Target, the peptidase propeptide and YPEB domain-containing protein from Rhizobiaceae: MLNRLIPLALLSAILAAAPQAHADDDHLDRLRDAVSRGEVMPLSKLQDEVRRAFPGEIIKVELDEDDDRFIYEFKVLKANGRLVEIEMDAKDGRVLDVDTDDDDD

Starting binder, a nanobody (VHH): EVQLVESGGGLVQPGGSLTLSCAASGSISRFVWMAWYRQAPGKKRELVAGIMDTGYTYYMDSVKGRFTISRDNAKNSVYLQMNSLRAEDTAVYYCAAVTGDDTIKKYWGQGTLVTVSS

Predicted structure:
Amino acid sequence: MLNRLIPLALLSAILAAAPQAHADDDHLDRLRDAVSRGEVMPLSKLQDEVRRAFPGEIIKVELDEDDDRFIYEFKVLKANGRLVEIEMDAKDGRVLDVDTDDDDD
Amino acid sequence: EVQLVESGGGLVQPGGSLTLSCAASGSISRFVWMAWYRQAPGKKRELVAGIMDTGYTYYMDSVKGRFTISRDNAKNSVYLQMNSLRAEDTAVYYCAAVTGDDTIKKYWGQGTLVTVSS
């Protein structure tokens, strides 16, 4: 995730007066620190496990942080149009929950 | 169609032990994820423990060290060994399982009641 938007055609710290819509990338910085310390698995390895266990196309990946634990949420679209949502502990790839779009009652 | 049937619930004293079992029926190739959830009266259902087809396990914090999840793939079964039971473990316990084939479907059992009381 990259903060490349400061062309400066825009010229300066002037946009400091208007907070960027991208002020929400603190999660990325904490993730980078955690990966550098070996506290989370690389995302590509987590995606590989998701593809092995839940065949289909990963259409969304979202990072949450809960109680000092990084949690990835994956949404996988199957060829038949069904969705499965997987929460994974980012540290070790442990599946924390699995929901499907047909189990919700 | 697949059915999950729980058994092993009952009344137990604090500090006691109980083993829950969940057996799957029907023609299914395998579950990639099997889990136990519980729901106490007036509370939301919560994940207690889960186990992947690789044998990798998850436990909620309040049960770590007391509960053990295991599975027997030959019997399509999952188990929850509950030790050092406490009153707050009182709930209906539900088995759940997710297939890893092209259907990707989550199945639920009907629940078994565990009551921890003197």

The site spanned a target helix carrying R52 and A53, the adjoining F54, a region from K78 to V84, and a stretch from R94 to T100 leading into an acidic tail. Binder W33 in CDR1 lay against target V95, D97 and V98, and framework Y37 hydrogen-bonded to target D97. CDR2 covered target R94 to L96, while K106 in CDR3 paired with target aspartates.

Numbering is sequential along each chain and follows no antibody scheme. All structures and effects were computed rather than measured, with each effect taken from a structure prediction model's rating of the interface.

Trial 1 made T57->W/I104->Y in the starting binder, the first parent sequence. T57 in CDR2 had grazed target R94, and I104 in CDR3 had rested on target K78, V84 and T100. The variant ranked about level, and neither mutation was kept. W57 still only grazed R94, while Y104 lay against target F54, P55, K78 and V84 and hydrogen-bonded to the backbone of the first two. These added contacts brought no evident net benefit.

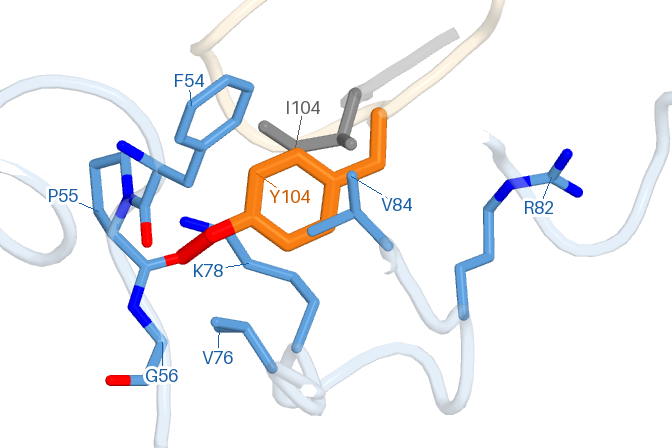
Binder I104->Y is shown near target F54, P55, K78 and V84, with the old side chain gray, the new one orange and target residues blue. Throughout, dashed lines are the polar contacts of just the one model drawn; only those that persist from model to model count as bonds in the text.

Trial 2 tested M52->F in CDR2, where methionine had leaned on target V95. Predicted affinity decreased sharply, and the model could not place the binder reliably. A rigid ring may not have fitted where the flexible methionine did.

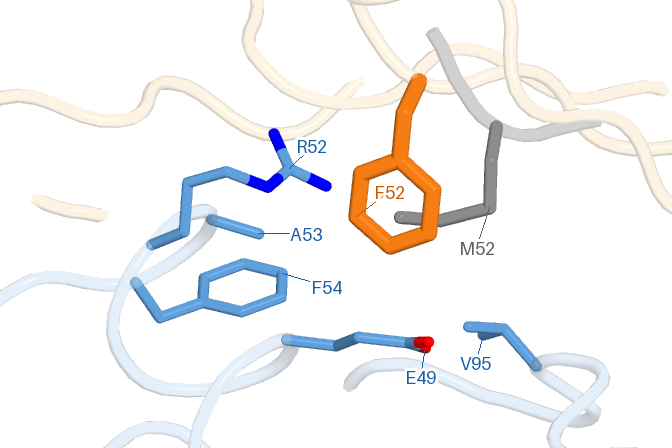
Binder M52->F is shown beside target R52, A53, F54 and V95.

Trial 3, Y58->A, removed a CDR2 ring that had covered target R94 and L96. This variant ranked higher and became the parent sequence. A58 only brushed target R94, V95 and L96, but binder V32 gained packing against target A53, as did binder Y37 against target D97. Losing the bulky ring may have let the rest of the binding face settle closer.

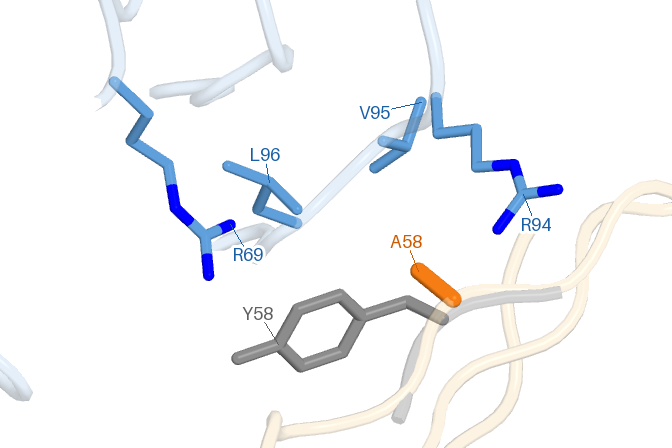
Binder Y58->A is shown with target R69, R94, V95 and L96.

Trial 4 combined M52->Y/D102->Q. Binder M52 had contacted target V95, and D102 in CDR3 had made a backbone hydrogen bond to target N80. By the model, the variant was far less likely to bind. No dependable pose emerged. An aromatic ring at position 52 was the suspected cause, given trial 2, although the two mutations were not separated here.

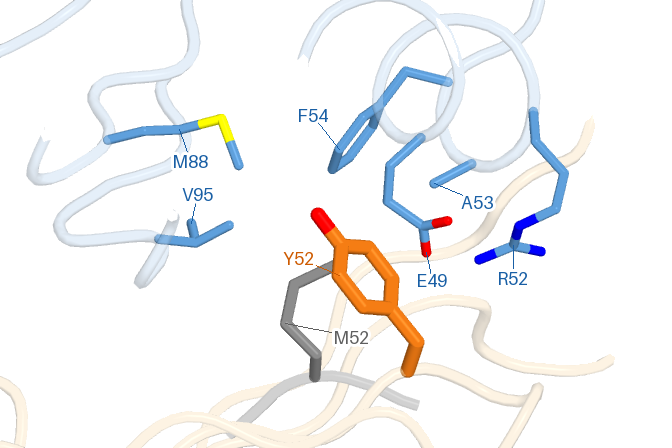
Binder M52->Y is shown among target A53, F54, M88 and V95.

Trial 5 introduced D53->F/K105->Y. D53 in CDR2 had formed a salt bridge with target R52, while K105 in CDR3 had only skimmed target T100 and D102. The pair ranked far lower than the parent sequence, and its placement was uncertain. Phenylalanine could not replace the charge pairing with arginine, a plausible cost, but the tyrosine may also have contributed.

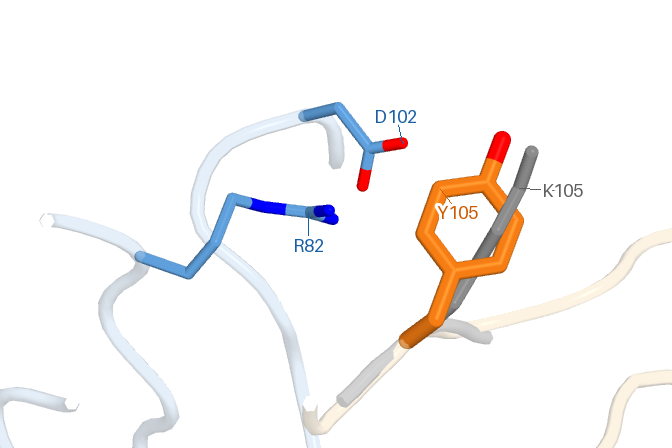
Binder K105->Y is shown near target R82 and D102.

Trial 6, W33->F/D53->F, changed both the tryptophan lying on target V95, D97 and V98 and the aspartate paired with target R52. A large decrease in predicted affinity followed, with no trustworthy model of the complex. Either the smaller ring at 33 or the missing charge at 53 could have been responsible.

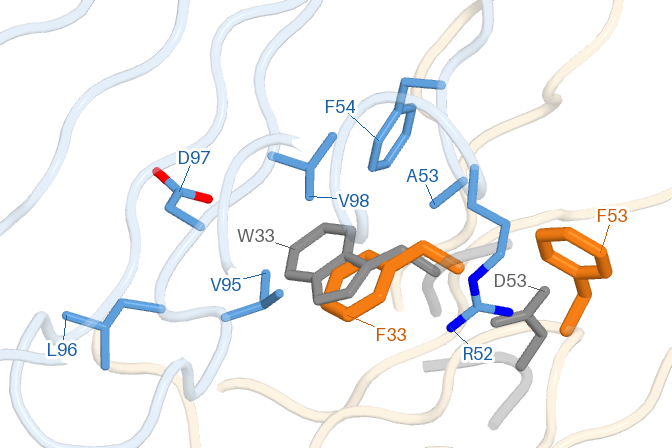
Binder W33->F/D53->F is shown with target R52, F54, V95, D97 and V98.

Trial 7 made W33->L alone, at the same contact with target V95, D97 and V98. The model rated binding much less likely and settled on no clear pose. Hydrophobicity alone was apparently insufficient here: leucine probably could not cover this stretch of the target as the broad, flat indole had.

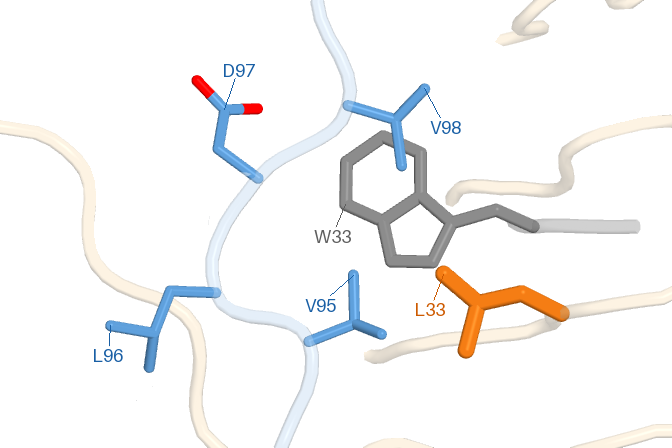
Binder W33->L is shown against target V95 through V98.

Trial 8 tested A58->G/I104->G. Binder A58 had lightly touched target R94 to L96, and I104 had packed against target K78 and V84. Predicted affinity was essentially unchanged, so the parent sequence stayed. Both glycines made only marginal contact, but binder Y37 gained a hydrogen bond to the target V98 backbone, binder L47 met target D97, and binder D101 made a backbone hydrogen bond to target K78. These gains may have offset the lost packing.

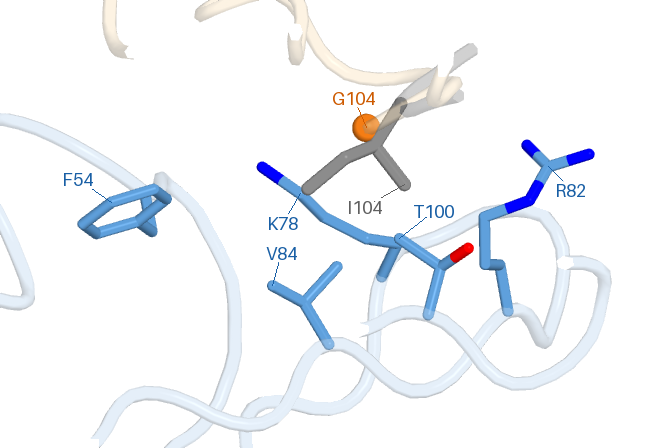
Binder I104->G is shown near target K78, R82, V84 and T100.

In trial 9, D53->W alone replaced the binder's salt-bridge partner for target R52. The variant ranked far lower and could not be positioned with confidence. Every aromatic substitution tried at 53 had now accompanied a large drop, suggesting a need for the negative charge, a lack of room for a ring, or both.

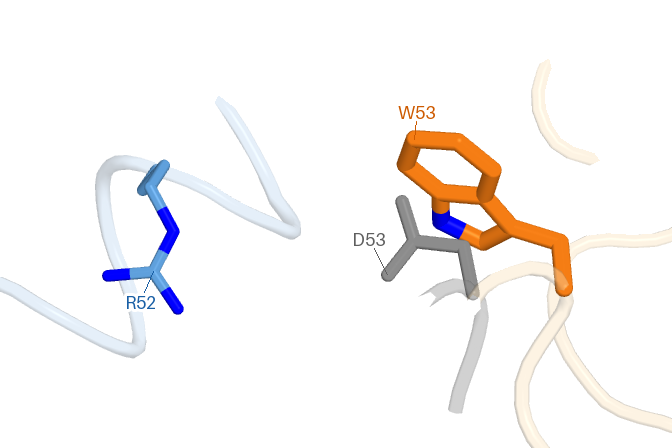
Binder D53->W is shown beside target R52.

Trial 10 applied M52->L to the binder side chain resting on target V95. Predicted affinity decreased, though less than with the aromatic replacements. L52 still packed against V95, so the contacts did not explain the loss. Taken together, the substitutions suggested that slender, unbranched methionine fitted this spot better than a branched or ring-bearing side chain.

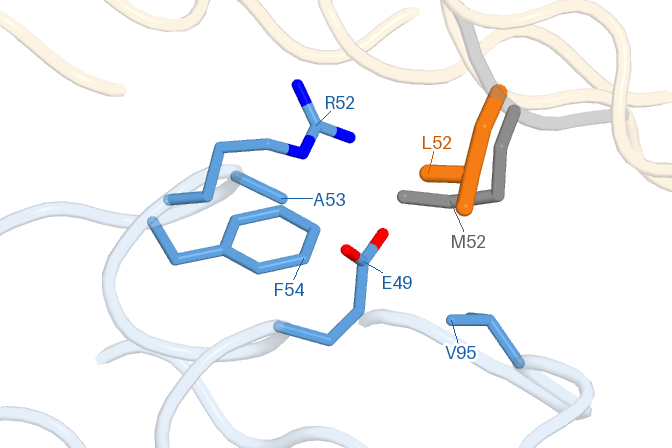
Binder M52->L is shown with target A53, F54 and V95.

Trial 11 made Y56->S/I104->T. In the parent sequence, Y56 in CDR2 no longer held a consistent target contact, while I104 lay against target K78 and V84. Predicted affinity increased greatly, and both mutations were carried forward. S56 grazed target R94, and T104 packed against target K78, R82 and L83. Binder T103 reached target F54, binder L47 moved from target L96 to D97, and binder V32 and V98 lost some packing. Smaller, polar side chains may have let the loops reseat, but neither mutation could be credited alone.

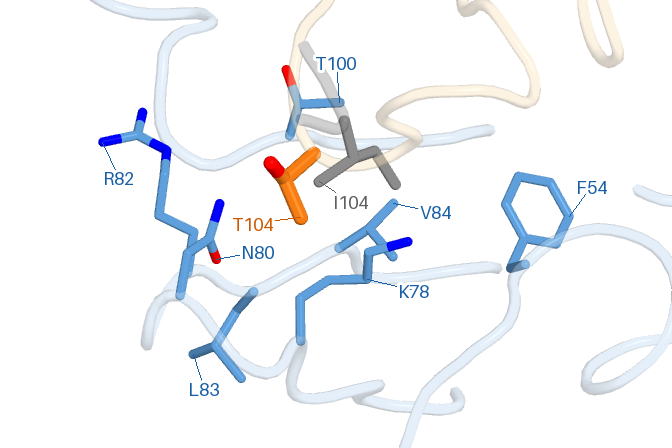
Binder I104->T is shown among target K78, R82, L83 and V84.

Trial 12, S56->G/V98->A, trimmed two lightly engaged residues: binder S56 had brushed target R94, and binder V98 in CDR3 had brushed target V98 and T100. The result was far less likely to bind, by the model. G56 had no stable contact, A98 stayed marginal, and the packing of binder L47 on target D97 and binder T103 on target F54 disappeared, although binder T104 gained a hydrogen bond to target K78. The small direct changes hardly explained so large a drop; either original residue may have supported its loop's shape.

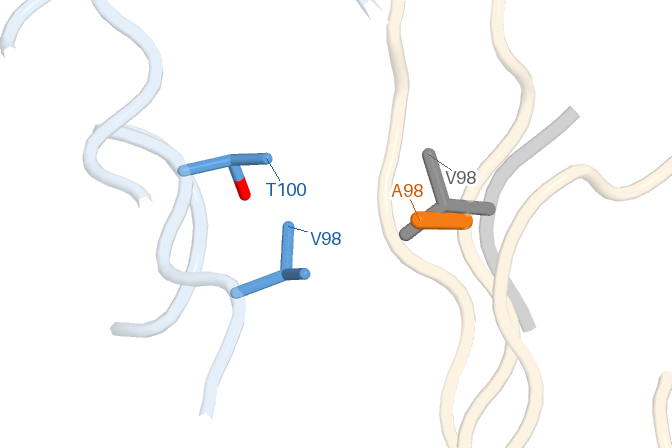
Binder V98->A is shown facing target V98 and T100.

Trial 13 tested D102->Q/K106->R in CDR3. Binder D102 had only grazed target N80, whereas K106 had hydrogen-bonded to the target V98 backbone, contacted target T100 and D102, and formed a salt bridge with target D103. The ranking hardly moved, and the parent sequence was retained. Q102 remained peripheral, while R106 kept the bond to V98 and paired with target D99 and D103. Either positive side chain seemed to suit this acidic stretch. The tolerance of Q102 also pointed toward M52->Y as the cause of the drop in trial 4.

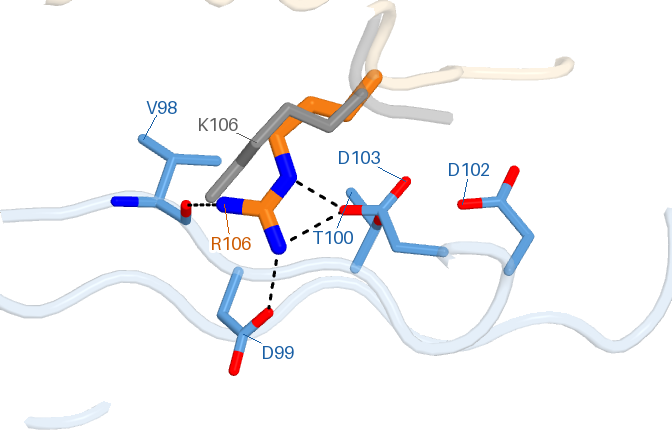
Binder K106->R is shown with target V98, D99, T100 and D103.

Trial 14 introduced T104->G/K105->R. Binder T104 had sat against target K78, R82 and L83, and K105 had skimmed target T100 and D102. The variant ranked higher and became the parent sequence. G104 made only light contact, and R105 came near the like-charged target R82, so the local contacts did not explain the gain. Elsewhere, binder V32, W33 and V98 gained packing against target A53, L96 and V98, respectively. A more flexible CDR3 may have allowed this, though the two mutations were not tested separately.

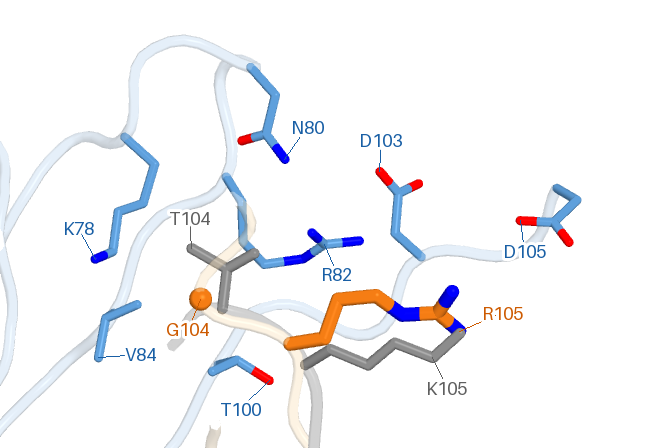
Binder T104->G/K105->R is shown near target K78, R82, V84 and T100.

Trial 15 made V32->T/T57->D. V32 in CDR1 had packed against target A53 and F54, and binder T57 had made a backbone hydrogen bond to target R94. By the model, binding was about as likely as before, and the pair was not kept. T32 hydrogen-bonded to the target A53 backbone but no longer packed against F54, which binder W33 and V98 now contacted. D57 preserved the bond to R94. The exchanged contacts appeared to balance.

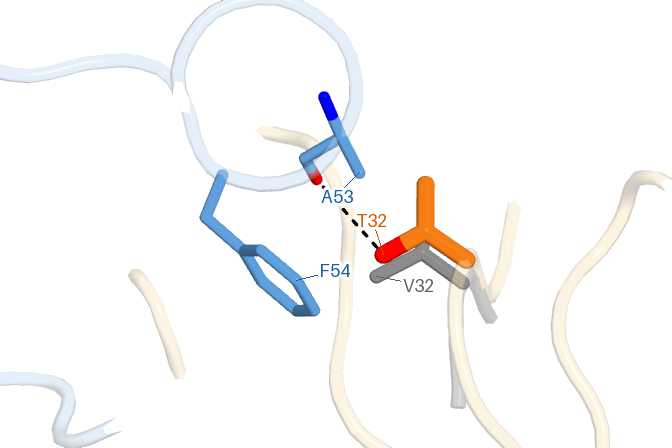
Binder V32->T is shown beside target A53 and F54.

Trial 16 isolated T57->D, at the residue whose backbone had bonded to target R94. Predicted affinity held steady, leaving the parent sequence in place. The bond persisted, as expected for a main-chain interaction, and no salt bridge to R94 appeared. This implied that V32->T had also been roughly neutral in trial 15.

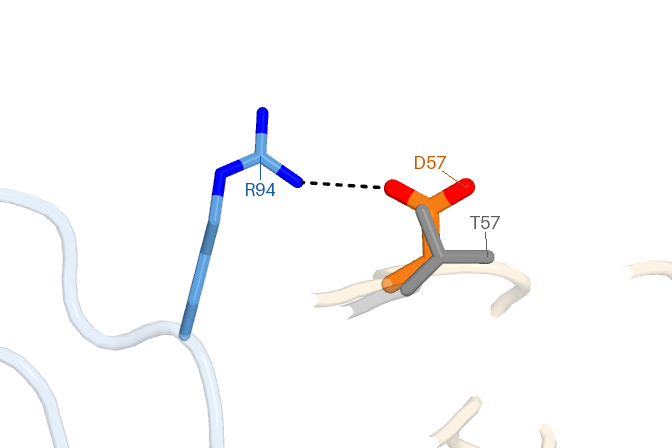
Binder T57->D is shown next to target R94.

The best design overall came from trial 14. It carried Y56->S/Y58->A/I104->G/K105->R relative to the start, ranked far higher than that sequence, and had a confidently predicted interface.

Final binder: EVQLVESGGGLVQPGGSLTLSCAASGSISRFVWMAWYRQAPGKKRELVAGIMDTGSTAYMDSVKGRFTISRDNAKNSVYLQMNSLRAEDTAVYYCAAVTGDDTGRKYWGQGTLVTVSS

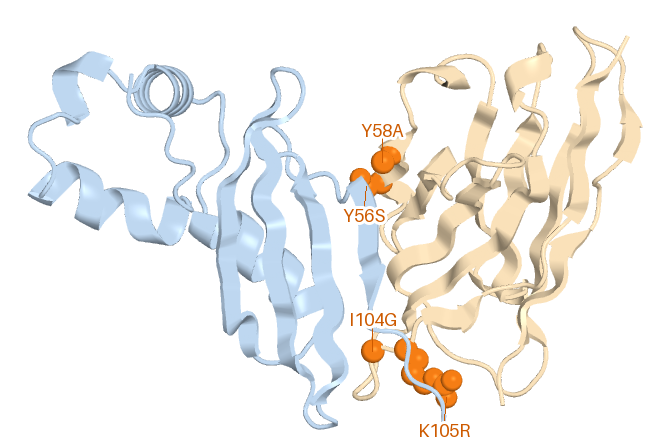
The whole final complex is shown with the target pale blue, the binder pale orange and the side chains that differ from the start as orange spheres.

Against this target, the predictions favored a broad tryptophan at binder position 33 over target V95 to V98, a flexible methionine at 52 against target F54 and V95, and an aspartate at 53 opposite target R52. Binder Y37 supplied a hydrogen bond to target D97, and either lysine or arginine at 106 served the target's acidic stretch, although Y37 was never varied and no neutral residue was tried at 106.

Around that core, the predictions favored small binder side chains: alanine at 58 and, as parts of paired mutations, serine at 56 and glycine at 104 beside arginine at 105. Position 57 tolerated varied side chains, and 32 accepted threonine. The changes to avoid, by the model, were aromatic rings at 52 or 53, leucine at 33 or 52, and trimming binder S56 and V98 together.